User: The target is a DUF4864 domain-containing protein from Alphaproteobacteria.

Target sequence: MDNAGAAILVRTTLSALNDANRTGNYTVFRDLAAPGFRDANSAARLAEQFADLRGRNLNLAPVAVIAPQFTLPPTIDQRGMLRMAGIFPTRPLQVTFQMLFSRNGDEWRLIGIAVDTPPAPANS

Starting binder: MSEREELRAKLRELRAEIAEDASSEDSEELSDAVEALAEMAKENPEDSLLLSMVDIFLEAFEAKRQ

The predicted pose of the binder on its target:
Amino acid sequence: MDNAGAAILVRTTLSALNDANRTGNYTVFRDLAAPGFRDANSAARLAEQFADLRGRNLNLAPVAVIAPQFTLPPTIDQRGMLRMAGIFPTRPLQVTFQMLFSRNGDEWRLIGIAVDTPPAPANS
Amino acid sequence: MSEREELRAKLRELRAEIAEDASSEDSEELSDAVEALAEMAKENPEDSLLLSMVDIFLEAFEAKRQ
């Protein structure tokens, strides 16, 4: 997978999470994920997992237009798992991500995710 | 036992439980994910967000068992 395809996948995943955080409805986010993720994570559990981000009114919409900076190149391991990690250099908070995708037919579907919003550097 | 060794031990335990439930259509996918997470945690022991991803993954299965 090239960096453009990887960036699309990261952006669409975060966009779905943003919609879930804005609505409190995690069923679509869950159903877009890999079967293993979906079966391990009820929509209610995902709402608990992301409650802190939602309570901070985090807006992930800027990731649609700002290019990610991958901290590791997108890598497919020997099991066919796609690993991605990086930063969207947004302000006043950056968006950092760790994501793991499983190959499901012709699609990559989310099977692991963590997101954080550290402060952007004071002077850029 | 270090926090990283605890997470790896929990991942190994989860992999064994997934293998016992061989009838699940997603068991191979989950086993592959557990192994990938274990390798990522080993290769990046200082990456707190990655370790959070591992911990969150493990918590989903711990919650189901209770």
């Amino acid at each position: 997978m090239d960096n453009a395809g990887a960036a699309i996948l990261v952006r669409t995943t975060l966009s779905a999470l943003n919609d879930a955080n804005r609505t409190g409805n995690y069923t679509v986010f869950r159903d877009l994920a890999a079967p293993g993720f979906r079966d391990a994570n009820s929509a209610a559990r995902l709402a608990e997992q992301f409650a802190d981000l939602r309570g901070r009114n985090l807006n992930l919409a800027p990731v649609a237009v700002i290019a990610p900076q991958f901290t590791l190149p997108p890598t497919i391991d020997q099991r066919g798992m796609l690993r991605m990690a990086g930063i969207f250099p947004t302000r006043p908070l950056q968006v950092t991500f760790q994501m793991l995708f499983s190959r499901n037919g012709d699609e990559w579907r989310l099977i692991g995710i963590a997101v954080d919003t550290p402060p952007a550097p004071a002077n850029s | 036992m270090s926090e990283r060794e605890e997470l790896r031990a929990k991942l190994r335990e989860l992999r064994a439980e997934i293998a016992e439930d061989a009838s699940s259509e997603d068991s191979e996918e989950l086993s592959d994910a557990v192994e990938a997470l274990a390798e990522m945690a080993k290769e990046n022991p200082e990456d707190s967000l990655l370790l959070s991803m591992v911990d969150i993954f493990l918590e989903a299965f711990e919650a189901k068992r209770q």

Advisor: All structures and binding outcomes here are computed predictions, not measurements.

User: What do E59T and A60D do? Binder E59 forms a salt bridge and a backbone hydrogen bond with target R45, and A60 rests against the target's A40 and R45.

Advisor: They are expected to hurt badly, and no reliable pose emerges. Threonine gives up the salt bridge, while aspartate puts a charge where a methyl group fits. Either could be responsible.

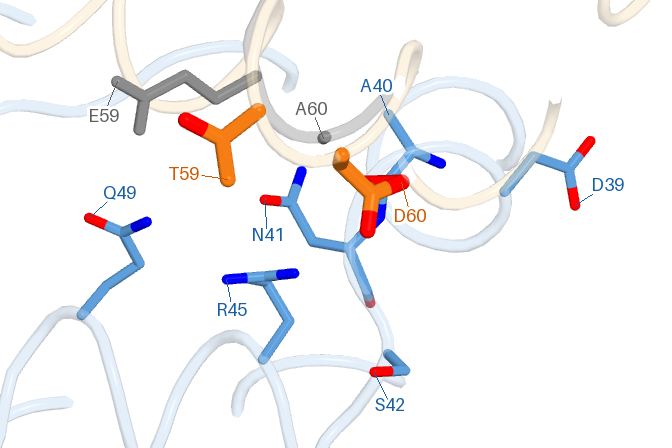
A60D and E59T near target A40 and R45, with old side chains gray, new ones orange and target residues blue. In every panel, a dashed line is a polar contact in that particular model; the text counts only contacts that most of the models share.

User: What about L30A, D32A and F61V? In that order, the old residues touch target G36, R79 and M81, and A40.

Advisor: This variant scores far below the parent, still the starting design. The pose shifts, binder A30 and V61 make no lasting target contact, and A32 keeps only R79. Shrinking these side chains together probably removes too much support.

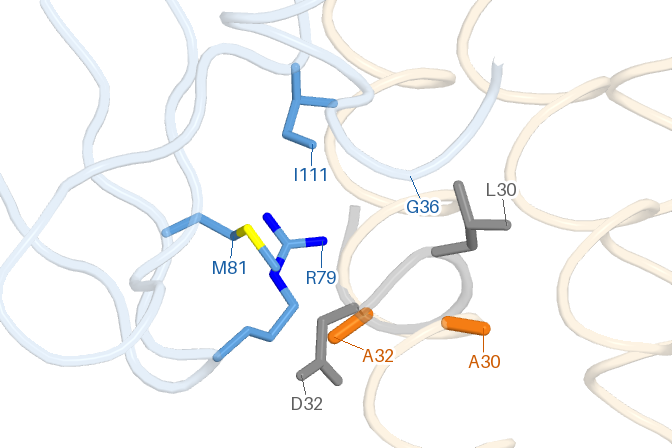
D32A and L30A with target G36, R79, M81 and I111.

User: Next are N44T and I56M. The binder's loop residue N44 has no consistent contact, and I56, in helix 3, touches target Q49.

Advisor: Predicted affinity is higher, so this becomes the parent. M56 adds target F37, T44 grazes target L72 and Q98, and binder M40 and E43 now reach L72. Flexible methionine may reach the aromatic ring more easily than isoleucine, though the swaps aren't separated.

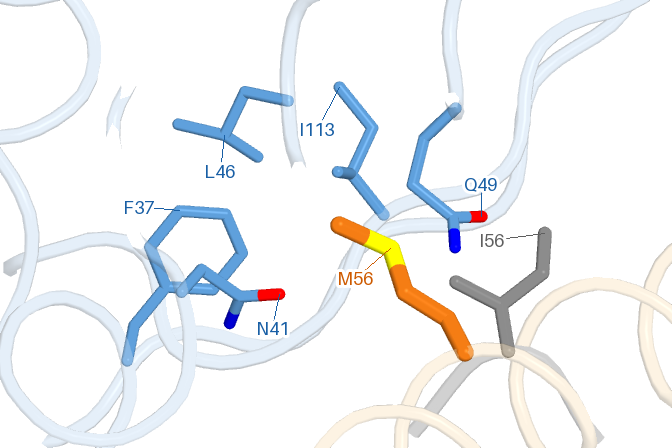
I56M among target F37, N41, L46, Q49 and I113.

User: And E29L, L49F and F57L? Binder E29 hydrogen-bonds to target S102 and the G36 backbone. L49 lies across target strand residues including Q98 and A114, and F57 touches target G112.

Advisor: The set is predicted to destabilize the complex severely, leaving no trustworthy pose. Leucine cannot make E29's hydrogen bonds, and phenylalanine may crowd the strands, but no single swap can be blamed.

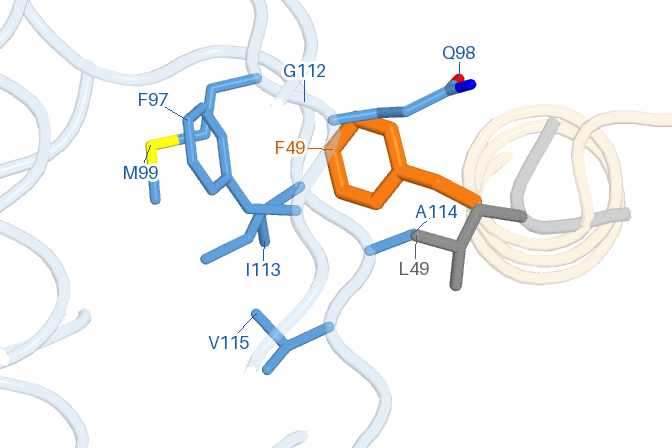
L49F, overlaid on the parent's pose, beside target Q98, A114 and V115.

User: How do M40Q and E59W fare? Binder M40 sits against target L72, R83 and Q98, while E59 pairs with target R45 and hydrogen-bonds to Q49.

Advisor: They score far below the parent, with no dependable placement. Glutamine makes a greasy contact polar, and tryptophan cannot pair with arginine's charge, so both are plausible causes.

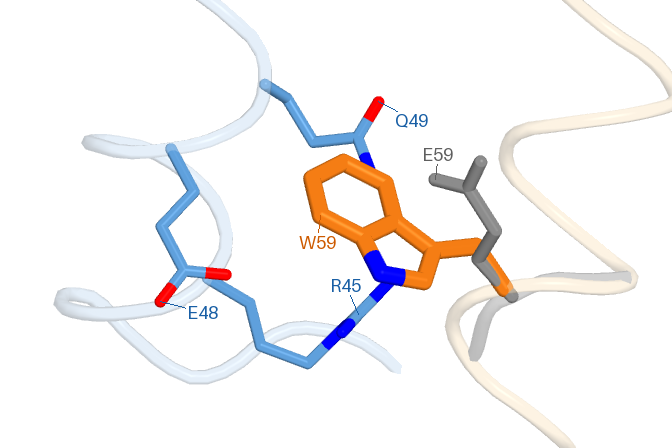
E59W, overlaid on the parent's pose, near target R45, E48 and Q49.

User: What does L37K do alone? Binder L37, in helix 2, leans on target L100.

Advisor: Predicted affinity is much lower, and the binder finds no convincing pose. Burying a charge beside the target's hydrophobic strand surface is probably costly, and it may disturb the binder's own packing too.

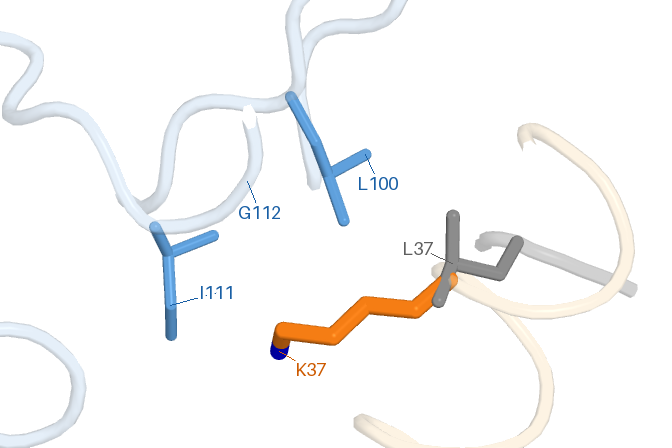
L37K beside target L100, I111 and G112.

User: What about E35V with S52V? Binder E35 touches target R79, and S52 just brushes target A114.

Advisor: The pair is expected to hurt greatly, and the pose becomes uncertain. Those modest contacts don't explain so large a drop. Branched valine may sit poorly in either helix.

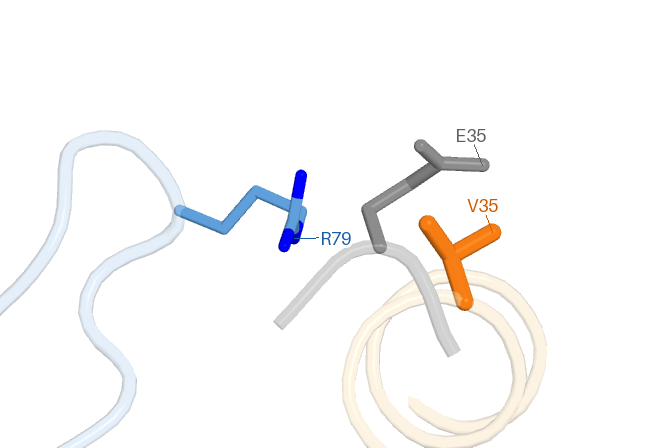
E35V next to target R79.

User: Suppose D32A comes with M40K. Binder D32 makes a salt bridge to target R79 and touches M81, and M40 covers target L72, R83 and Q98.

Advisor: That is predicted to destabilize the complex heavily, with no credible pose. The salt bridge is lost, and lysine would bring a positive charge close to R83. Both may contribute.

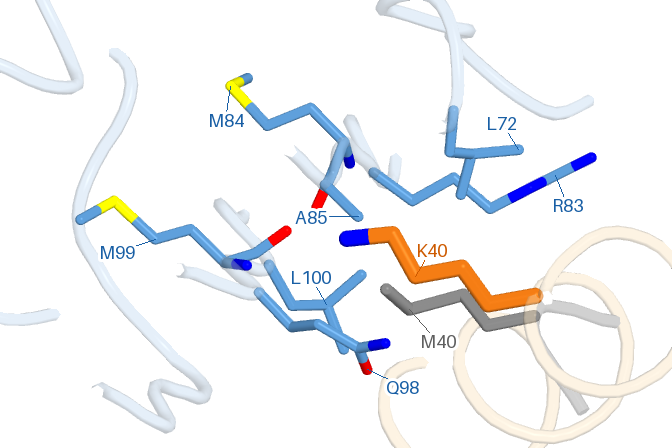
M40K, overlaid on the parent's pose, near target L72, R83, Q98 and L100.

User: And E35A by itself, where the binder's glutamate lies against target R79?

Advisor: It scores about level with the parent, which stays. Alanine only skims R79, so the glutamate seems dispensable. The earlier drop with E35V and S52V therefore more likely comes from adding one or both valines.

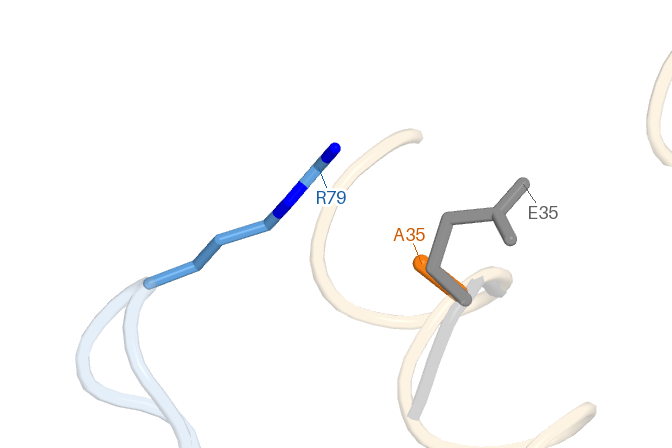
E35A beside target R79.

User: What happens with D26N? Binder D26 touches target P35, G36 and D39, the last sharing its negative charge.

Advisor: This swap is expected to help and is carried forward. N26 keeps the P35 and G36 contacts. Asparagine has nearly the same shape without the charge, so it probably relieves repulsion from D39.

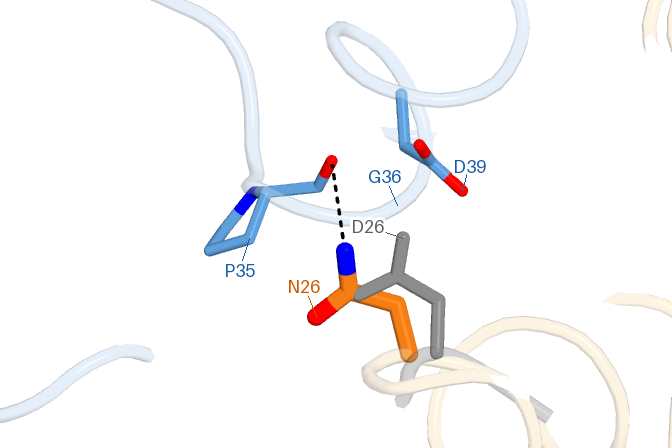
D26N with target P35, G36 and D39.

User: Now A33F, E35D and E39Q. Binder A33 touches target I111, E35 touches R79, and E39 has only slight contact with R83.

Advisor: Together they are predicted to stabilize the complex, giving a new parent. F33 spreads over target M81, L100, I111 and G112, Q39 settles against R83, and D35 has no regular contact. Binder F57 gains target F37 and A40, while A36 and L37 draw back from L100. Filling the hydrophobic patch is a likely benefit, though its share isn't isolated.

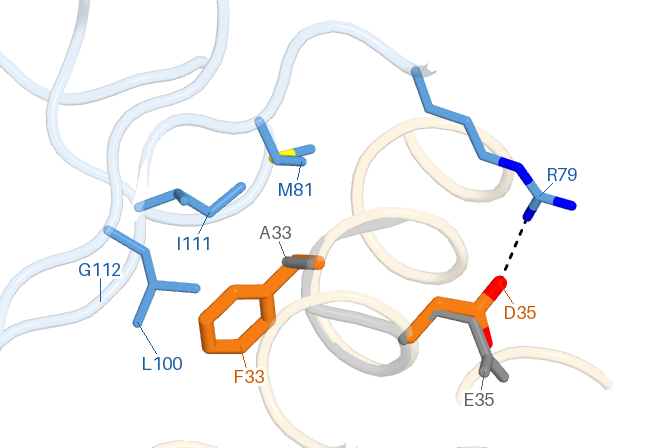
A33F and E35D with target R79, M81, L100, I111 and G112.

User: How about D32Q and L49S? Binder D32 pairs with target R79 and touches M81, and L49 now rests on target Q98 and A114.

Advisor: Predicted affinity is essentially unchanged, so neither is kept. Q32 retains both contacts without the salt bridge, and S49 hydrogen-bonds to Q98. Neither the charge nor the leucine looks essential, unless the effects cancel.

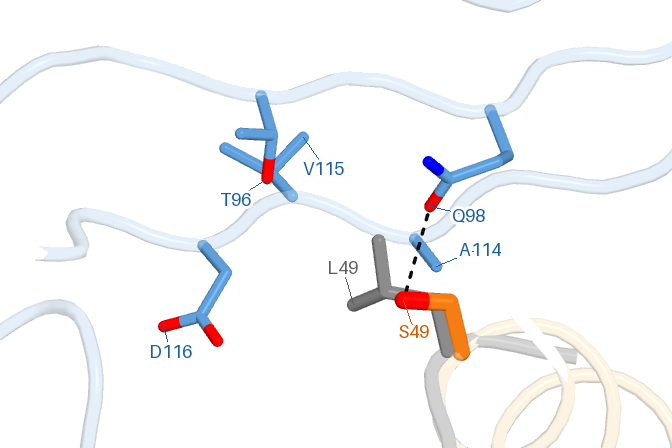
L49S near target T96, Q98 and A114.

User: What of L37I and M56I? Binder L37 now just grazes target L100, while M56 reaches target F37, N41, Q49 and F50.

Advisor: The variant scores about the same, and the parent stands. I37 still grazes L100, I56 keeps only Q49, and binder A36 regains L100. Methionine's wider reach may matter less than it appears.

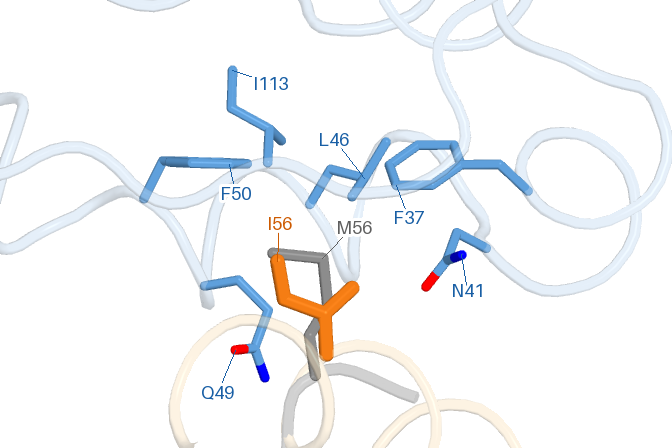
M56I among target F37, N41, Q49 and F50.

User: And F33L? The binder's ring covers target M81, L100, I111 and G112.

Advisor: It is expected to make little difference and isn't adopted. L33 holds L100 and I111, and binder L37 returns to L100. The patch seems to accept hydrophobic bulk with or without a ring.

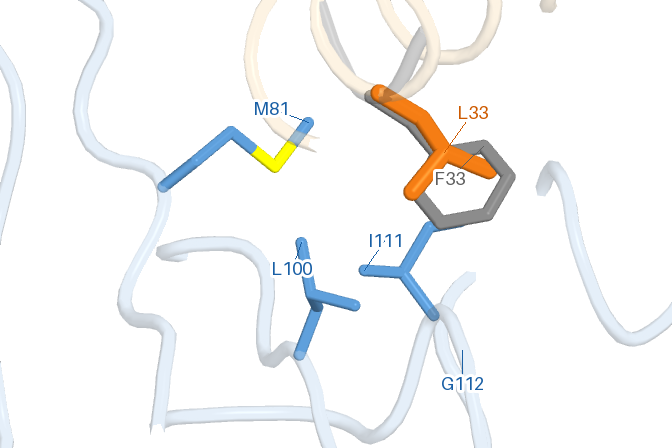
F33L against target M81, L100, I111 and G112.

User: What do E28L and L49A do? Binder E28 makes no sustained target contact, and L49 touches target Q98 and A114.

Advisor: They score above the parent and replace it. L28 also stays clear of the target, A49 keeps only Q98, and binder L50 loses Q98. The contacts don't explain the gain. Alanine may ease the fit against the strands, or L28 may act within the binder.

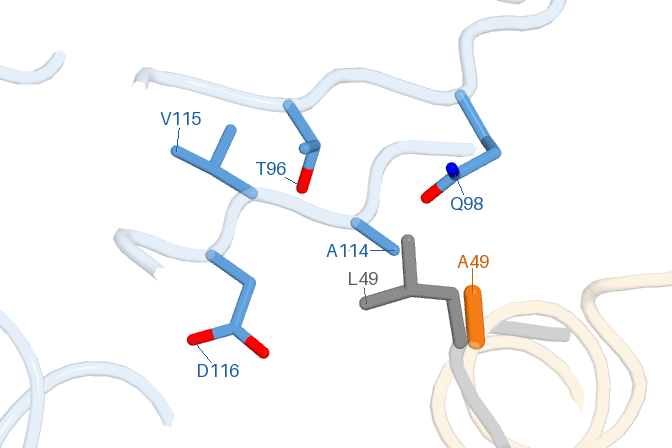
L49A beside target Q98, A114 and V115.

User: What about M40L, E46D and F61L? Binder M40 touches target L72, R83, Q98 and L100, E46 touches Q98, and F61 has no persistent contact.

Advisor: Predicted affinity is lower, so the parent stays. L40 keeps only L100, D46 hardly reaches Q98, and L61 brushes target A40. Binder A49 loses Q98 and M53 loses A114. Shorter side chains at 40 and 46 probably loosen the hold on the strands, though the three swaps aren't separated.

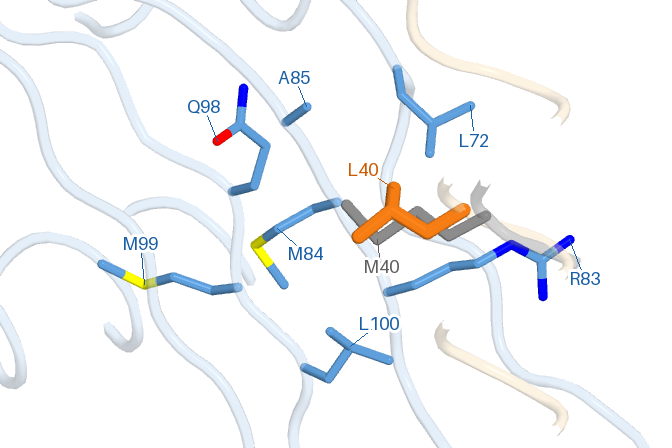
M40L among target L72, R83, Q98 and L100.

User: Which design comes out best overall?

Advisor: The one carrying D26N, E28L, A33F, E35D, E39Q, N44T, L49A and I56M. It scores far above the start, with a confidently predicted interface.

Final binder: MSEREELRAKLRELRAEIAEDASSENSLELSDFVDALAQMAKETPEDSALLSMVDMFLEAFEAKRQ

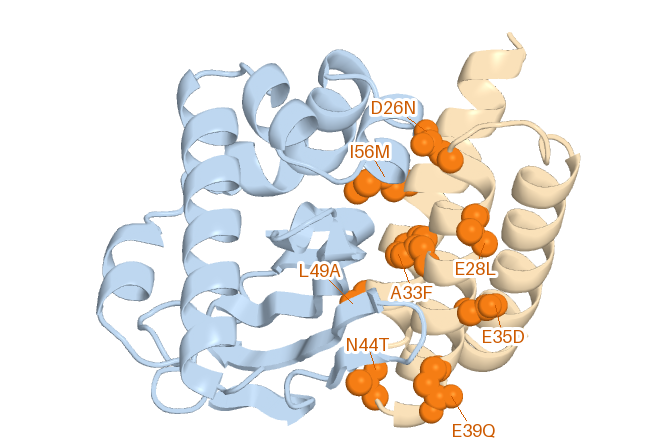
The whole final complex, with the target pale blue, the binder pale orange and side chains that differ from the start as orange spheres.

User: So what does this target want from a binder?

Advisor: The predictions favor a hydrophobic center over the target's strands around L100, I111 and G112. That means phenylalanine or leucine at binder 33, leucine or isoleucine at 37, and methionine at 40, where every replacement comes in a lower-scoring variant. Binder M53 also covers these strands but is never varied. Binder M56 and F57 meet target F37, though isoleucine appears acceptable at 56, and a small residue suits 49.

Around the rim, they favor neutral asparagine at binder 26 beside target D39, E29 hydrogen-bonding to target G36 and S102, and E59 pairing with target R45. The glutamates' importance rests on combined swaps. Binder 32 appears to accept aspartate or glutamine against target R79 and M81.

The clearest things to avoid are lysine at binder 37 and a negative charge at 26. With less certainty, the predictions also disfavor polar residues at 40, aspartate at 60, phenylalanine at 49, valines at 35 and 52 together, and trimming several contact residues at once.